Researcher: The target is deoxyribose-phosphate aldolase from Propionispora.

Target sequence: MLTKRELAQMIDHSLLKPDASYEDVARACQECIDFNFKTLSVHSGLVKRAADILAGTGVGIDATAGFPLGAMSTKAKVFETSDVFNNGATEVDIVINLGALKAKDYELVRYDIQEVVKAAAGNIVKVILENYYLTPKEIAVACKLCEEAGAHFVKTSTGFAPSGAVLADVRLMRQSVSPAVAVKVAGGVTTLKDMLNFLEAGATRCGTSKSLKIMAEYEAYENR

Starting binder: MPTPEEKVRAVARSLPPDADPLEVWDRVMEALGGDVLLVLDVAEELRGIPQVDRMLRFLASPRR

Co-folded model of the target and the binder:
Amino acid sequence: MLTKRELAQMIDHSLLKPDASYEDVARACQECIDFNFKTLSVHSGLVKRAADILAGTGVGIDATAGFPLGAMSTKAKVFETSDVFNNGATEVDIVINLGALKAKDYELVRYDIQEVVKAAAGNIVKVILENYYLTPKEIAVACKLCEEAGAHFVKTSTGFAPSGAVLADVRLMRQSVSPAVAVKVAGGVTTLKDMLNFLEAGATRCGTSKSLKIMAEYEAYENR
Amino acid sequence: MPTPEEKVRAVARSLPPDADPLEVWDRVMEALGGDVLLVLDVAEELRGIPQVDRMLRFLASPRR
């Protein structure tokens, strides 16, 4: 039986709107503290500010790099990755080079991820596939390349594409990597029921901006 | 030692012709040691087997 704390520890609480204010960051940090979310997810430019607020609280920071498009040069992704960890991130979500994947340039896809993993220096790297743009075959191939490159998670969606998480994609991703690689679901995960369905399909982390709604639904269920 | 082709045929025979494509994928991936590219290559050679055809149609499906 999943407890409230266990549910919260599977949530990366996302503040990724491009116009997030410093007040928004402070509020999101406090929400993570109050609900015991695993991390706050923020863009690279907000990591140091979030880290200053979250110091000593046990809440991690899940930064983004090469996000949301994935089309940046490998050197740019590596620099942003190093930068977020230097500023206090504990995890990073990057986006796969979608163009290279579509071109079947698997050497570049793997190299791009591998260089980020090296720059993360043992910290958690999650690779977003952006499933909206991919066939299931391409999802399976991308999962293999992510694992070969040393990614710790494969992740469905940025939340910036026209649609996000699909149950069949999560099942396919879980079945396309070994148990050594975890699956993160994100993109349109807005209810407790949907989150629980994705966890059952094989996800062990959920990225969402609707974390408070999900926790409120859990509390309502728990109270009968 | 069964060939990869023989392993996929055995998986197909163990499942209904209308088996869930994700179940077929899971079983074939397990049988071939998680080697995605090998699975895809062998599956293409085995077109005509209902379970394999359904799996390949799912894998080629548009996402929108």

Modeller: All the structures and outcomes here are model predictions, untested by experiment.

Researcher: What happens if the binder's Leu22 and Leu59 both become Tyr?

Modeller: The modelled interaction gets weaker, so the start remains the running best. In helix 2, Tyr22 trades the target's Leu172 for Leu167. In helix 4, Tyr59 hydrogen-bonds to the target's Arg171 but loses the backbone hydrogen bond to its Lys137. The binder shifts, perhaps to fit the larger rings, and its Trp25 loses a hydrogen bond to the target's Ser176.

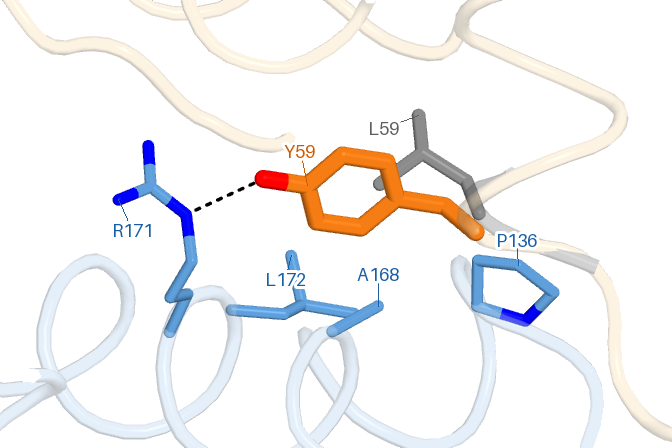
Leu59 to Tyr near the target's Pro136 and Arg171, with the old binder laid onto the new pose (old side chain gray, new orange, target residues blue). Throughout, dashed lines are the polar contacts of just the one model drawn; the description keeps to bonds found in a majority of the models.

Researcher: How about Val36 to Met with Arg64 to Met?

Modeller: That is expected to hurt badly. Val36, in helix 3, nestles against the target's Ala140, Val141 and Lys144, while Arg64, at the end of the tail, rests on its Tyr132. The variant has no reliable placement. Methionine may be too long for valine's niche, but either swap could be responsible.

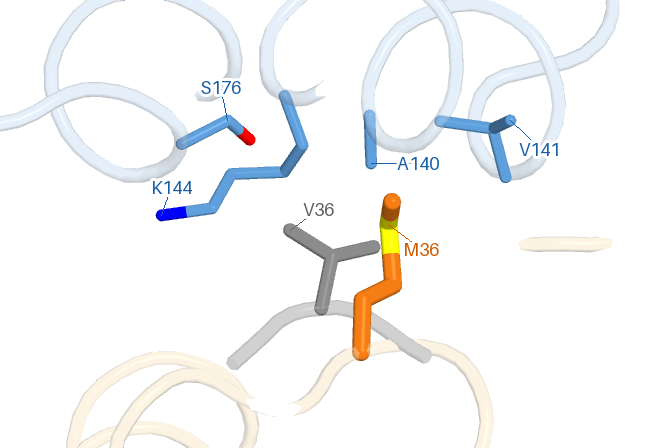
Val36 to Met, with the target's Ala140, Val141 and Lys144.

Researcher: And Leu59 to Glu with Arg63 to Tyr?

Modeller: The modelled interaction gets much weaker, and the binder's position becomes uncertain. Glutamate puts a charge where leucine meets the target's Pro136 and Lys137, plausibly a poor fit beside the nonpolar proline. Tyrosine also cannot form Arg63's salt bridge to the target's Asp169.

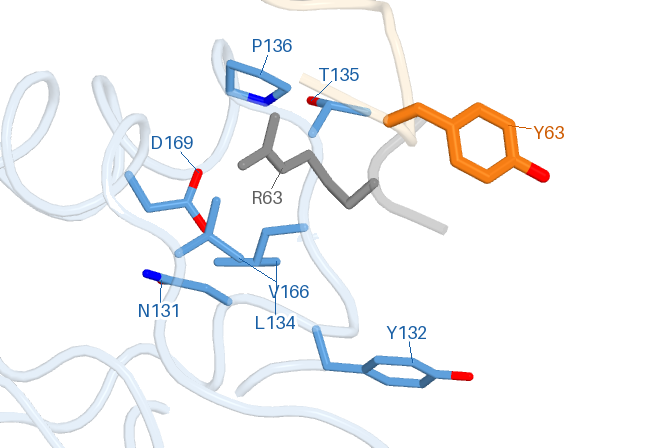
Arg63 to Tyr, laid onto the earlier pose, near the target's Leu134, Thr135 and Asp169.

Researcher: What about Leu37 to Phe with Arg63 to Ser?

Modeller: This pair is expected to help, and becomes the running best. In helix 3, Leu37 reaches only the target's Lys144, whereas Phe37 also covers Tyr106 and Val141. Ser63 just grazes the target, but the binder's Arg64 takes over the salt bridge to Asp169. The broader hydrophobic contact is a likely contributor, though the swaps aren't separated.

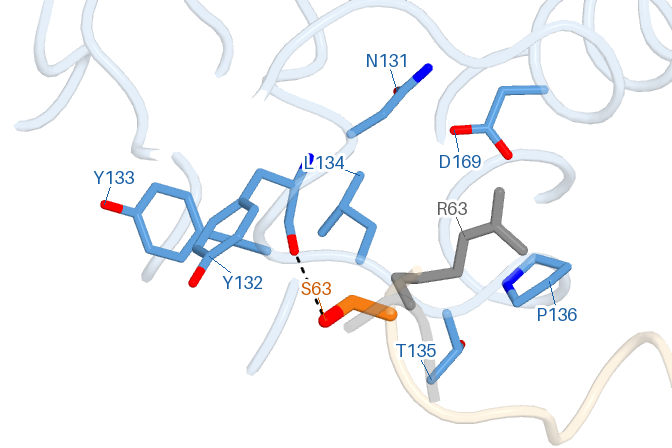
Arg63 to Ser, with the target's Tyr132, Tyr133, Leu134 and Asp169.

Researcher: From there, what if Phe37 returns to Leu and Ser61 goes to Asn?

Modeller: The modelled interaction weakens sharply. Leu37 gives up the target's Tyr106 and Val141, and Asn61, in the tail, only brushes the Pro136 that serine leans on. This supports a role for the ring at 37, although Asn61 may share the blame.

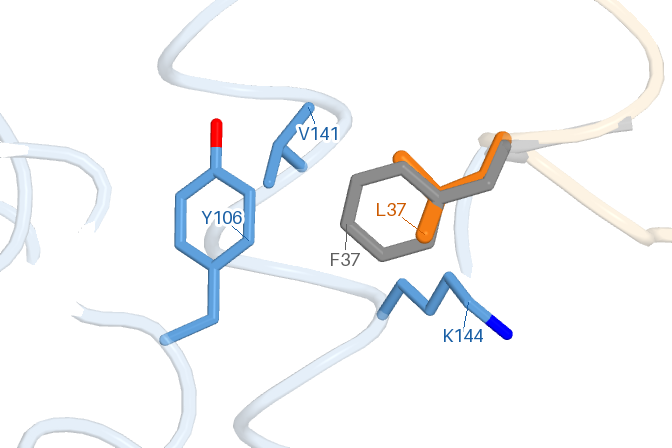
Phe37 to Leu, with the target's Tyr106, Val141 and Lys144.

Researcher: What do Leu22 to Thr and Asp26 to Leu do in helix 2?

Modeller: They are expected to hurt. Leu22 lies against the target's Ala168, Arg171 and Leu172, but the shorter, more polar threonine leaves that patch and merely skims Gln175. Leu26 keeps aspartate's contact with Gln175, so the lost hydrophobic cover at 22 seems the likelier cause.

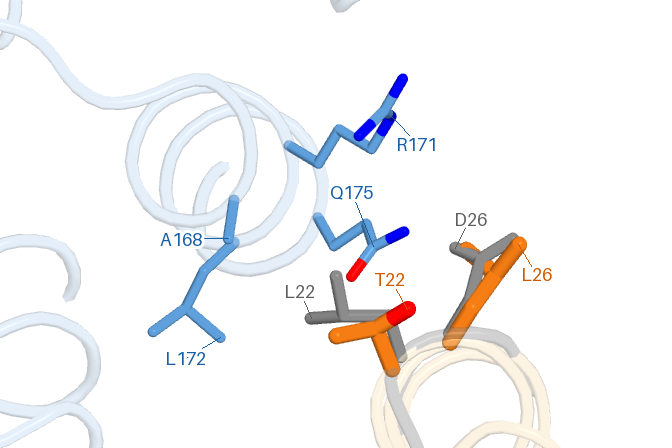
Leu22 to Thr and Asp26 to Leu, with the target's Ala168, Arg171, Leu172 and Gln175.

Researcher: Suppose Leu59 becomes Phe and Arg64 becomes Lys.

Modeller: The modelled interaction is far weaker, with no dependable binding arrangement. A rigid ring may crowd the target's Pro136 and disturb the backbone hydrogen bond to its Lys137. Lysine keeps the positive charge, but may not reproduce arginine's pairing with the target's Asp169.

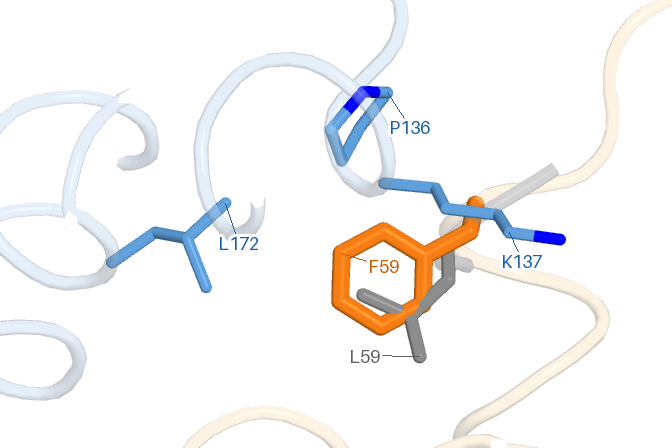
Leu59 to Phe, laid onto the earlier pose, near the target's Pro136 and Lys137.

Researcher: How does Asp35 to Leu with Phe37 to Met fare?

Modeller: It is expected to hurt considerably, and the binder finds no clear position. Asp35 sits in a loop, lightly touching the target's Lys144, so leucine may remove a favorable charge attraction. Methionine stays hydrophobic but lacks the flat face that Phe37 offers the target's Tyr106 and Val141.

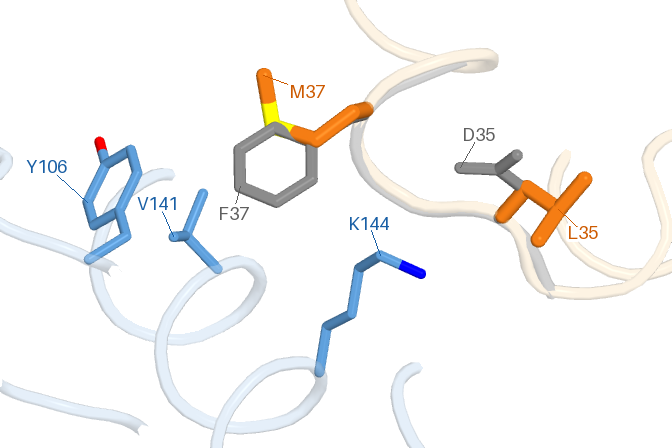
Phe37 to Met and Asp35 to Leu, laid onto the earlier pose, with the target's Tyr106, Val141 and Lys144.

Researcher: And Met29 to Leu with Phe37 to Asp?

Modeller: The modelled interaction gets much weaker, leaving the placement unresolved. Aspartate could in principle pair with the target's Lys144, but is a poor substitute for a ring against Tyr106 and Val141. In helix 2, branched leucine may also fit the target's Ser176 less well than flexible methionine.

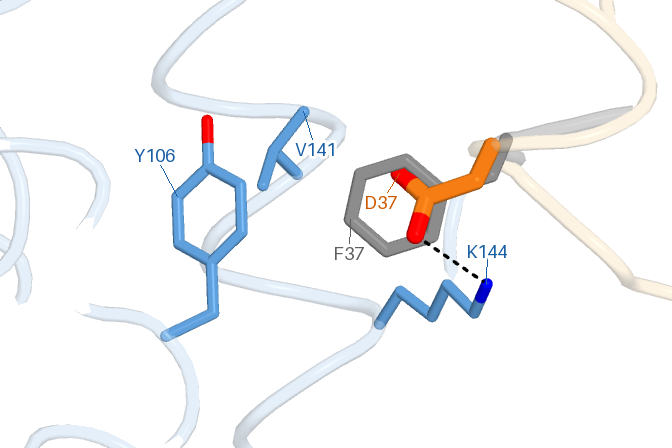
Phe37 to Asp, with the target's Tyr106, Val141 and Lys144.

Researcher: What about Val36 to Ala with Phe58 to Val?

Modeller: Those swaps are expected to hurt a great deal, and no trustworthy complex emerges. Both shrink hydrophobic side chains, probably leaving gaps where Val36 meets the target's Ala140 and Val141, and where Phe58, in helix 4, meets its Pro136.

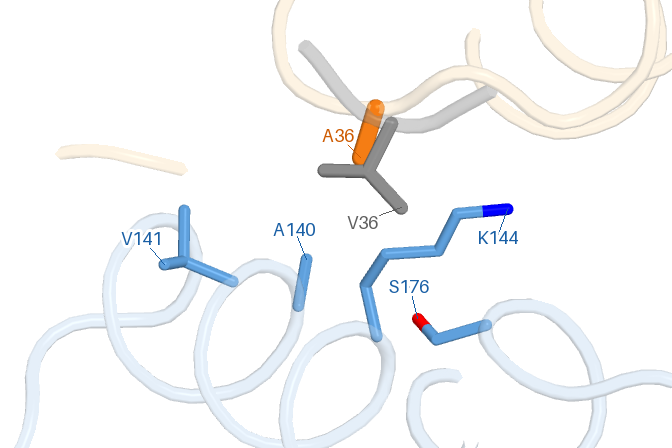
Val36 to Ala, with the target's Ala140, Val141 and Lys144.

Researcher: What comes of Ala60 to Asn with Arg64 to Tyr?

Modeller: The modelled interaction gets stronger, making this the running best. Tyr64 gives up the salt bridge to the target's Asp169 and settles against its Tyr132 and Tyr133, while the binder's Ser63 gains firmer contact with Leu134. In helix 4, Ala60 grazes the target's Thr135 and Asn60 only grazes Lys137. Aromatic contact is therefore the more plausible explanation, though neither swap appears alone.

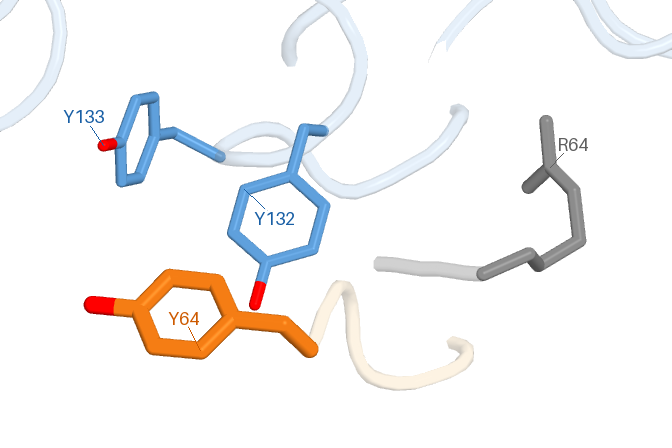
Arg64 to Tyr, with the old binder laid onto the new pose, beside the target's Tyr132 and Tyr133.

Researcher: On that design, how about Phe37 to Leu with Leu59 to Trp?

Modeller: It is expected to hurt severely, with no settled placement. Phe37 now spans the target's Tyr106, Val141, Lys144 and Leu145, which leucine probably cannot cover. Tryptophan meanwhile brings much more bulk to the spot beside the target's Pro136.

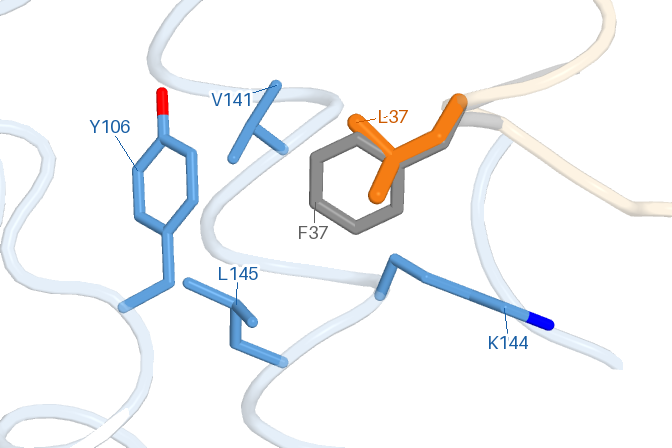
Phe37 to Leu, laid onto the earlier pose, with the target's Tyr106, Val141, Lys144 and Leu145.

Researcher: And Leu22 to Ile with Tyr64 to Leu?

Modeller: The modelled interaction weakens greatly. Ile22 loses the target's Leu172, and Leu64 keeps its Tyr132 but loses Tyr133. The binder's Phe37 and Ser63 also shed contacts, while its Asp20 gains a salt bridge to the target's Arg171. Both replacements are hydrophobic, which suggests that shape matters too.

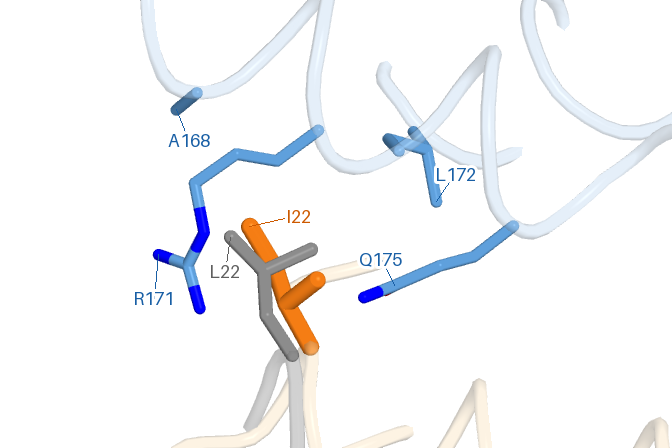
Leu22 to Ile, with the target's Ala168, Arg171 and Leu172.

Researcher: What if Trp25 becomes Ser and Met29 becomes Gln?

Modeller: That is expected to do major harm, and the binder cannot be placed with confidence. Trp25, in helix 2, covers the target's Ala140, Leu172 and Gln175 and hydrogen-bonds to Ser176. Serine can hydrogen-bond but has little of that reach or surface. Glutamine also makes Met29's contact with Ser176 more polar.

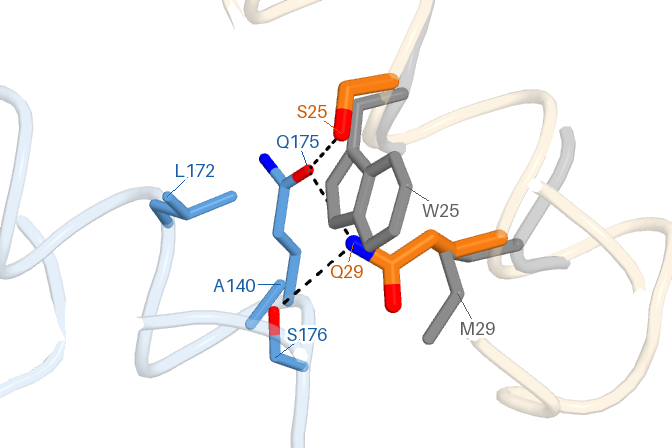
Trp25 to Ser and Met29 to Gln, with the target's Ala140, Leu172, Gln175 and Ser176.

Researcher: How about Val36 to Ile with Ser61 to Tyr?

Modeller: The modelled interaction becomes far weaker, and the arrangement is in doubt. Isoleucine adds only one carbon, but the niche by the target's Ala140 may need a close size match. Alternatively, tyrosine may be too large where Ser61 skims the target's Thr135 and Pro136.

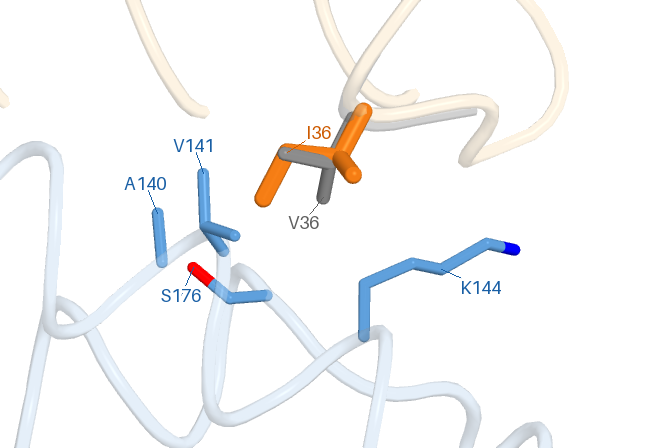
Val36 to Ile, laid onto the earlier pose, with the target's Ala140, Val141 and Lys144.

Researcher: What follows from Leu59 to Glu with Ser63 to Phe?

Modeller: The pair is expected to hurt badly, with no convincing placement. Glutamate again brings charge beside the target's Pro136. Ser63 now touches the target's Tyr133 and Leu134 and hydrogen-bonds to Tyr133's backbone. Phenylalanine has no hydroxyl and may crowd that loop.

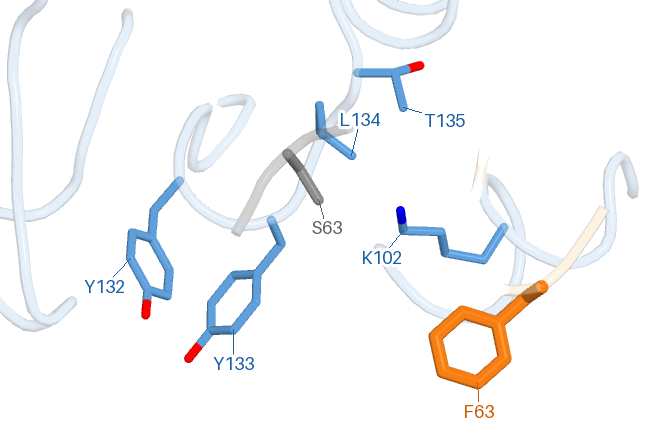
Ser63 to Phe, laid onto the earlier pose, near the target's Tyr132, Tyr133 and Leu134.

Researcher: And Asp26 to Ser with Pro62 to Tyr?

Modeller: The modelled interaction gets much weaker. Ser26 still meets the target's Gln175, and Tyr62 touches its Thr135 more fully than proline does. However, the binder's Ser63 loses its close fit against Tyr133 and Leu134. Proline's rigidity may help hold the tail in place.

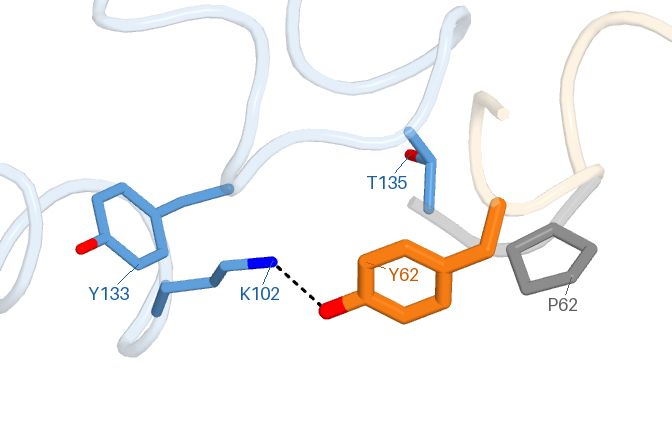
Pro62 to Tyr, with the target's Lys102, Tyr133 and Thr135.

Researcher: What about Asp26 to Asn with Glu44 to Ala?

Modeller: These swaps are expected to hurt substantially. Asn26 keeps the target's Gln175, while Ala44, in helix 3, loses only a faint contact with its Lys137. The contacts don't explain so large a drop. Both swaps remove negative charge, which might matter near the target's Arg171 and Lys137.

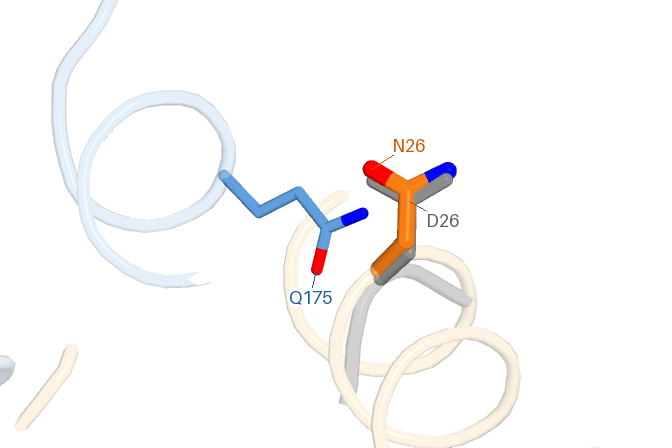
Asp26 to Asn, with the target's Gln175.

Researcher: Which design comes out best overall?

Modeller: The one carrying Leu37 to Phe, Ala60 to Asn, Arg63 to Ser and Arg64 to Tyr. Its modelled interaction is far stronger than the start's, and its interface is predicted with confidence.

Final binder: MPTPEEKVRAVARSLPPDADPLEVWDRVMEALGGDVFLVLDVAEELRGIPQVDRMLRFLNSPSY

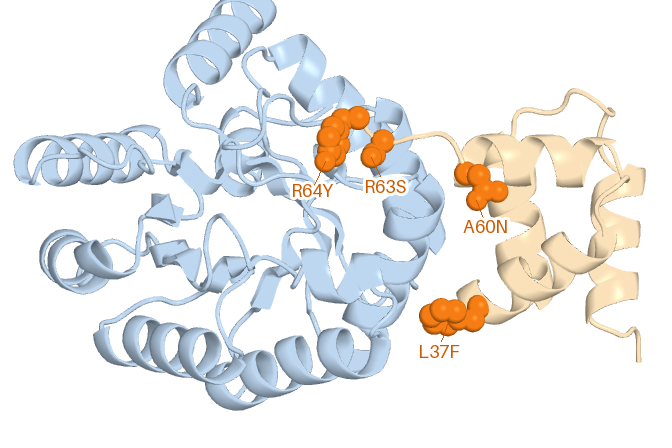
The whole final complex, with the target pale blue, the binder pale orange and side chains that differ from the start as orange spheres.

Researcher: So what does this target want from a binder?

Modeller: The predictions favor closely fitted hydrophobic side chains, with the caution that every trial pairs its swaps. In binder helix 2, they favor Leu22 against the target's Ala168 and Leu172, with Trp25 and Met29 at its Ser176 and Asp26 by its Gln175. In helix 3, they favor compact Val36 by the target's Ala140, an aromatic ring at 37 across Tyr106, Val141 and Leu145, and the unvaried Leu40 at Lys137.

In helix 4, Phe58 and Leu59 meet the target's Pro136, with Leu59's backbone bonded to Lys137. The tail does best with Pro62, a small polar Ser63 at the backbone of the target's Tyr133, and an aromatic Tyr64 against Tyr132 and Tyr133.

The predictions disfavor rings or negative charge at binder position 59, resizing Val36, shrinking Trp25 or Phe37, and adding rings at 61 to 63. Removing the binder's acidic residues at the edge of the interface also looks risky.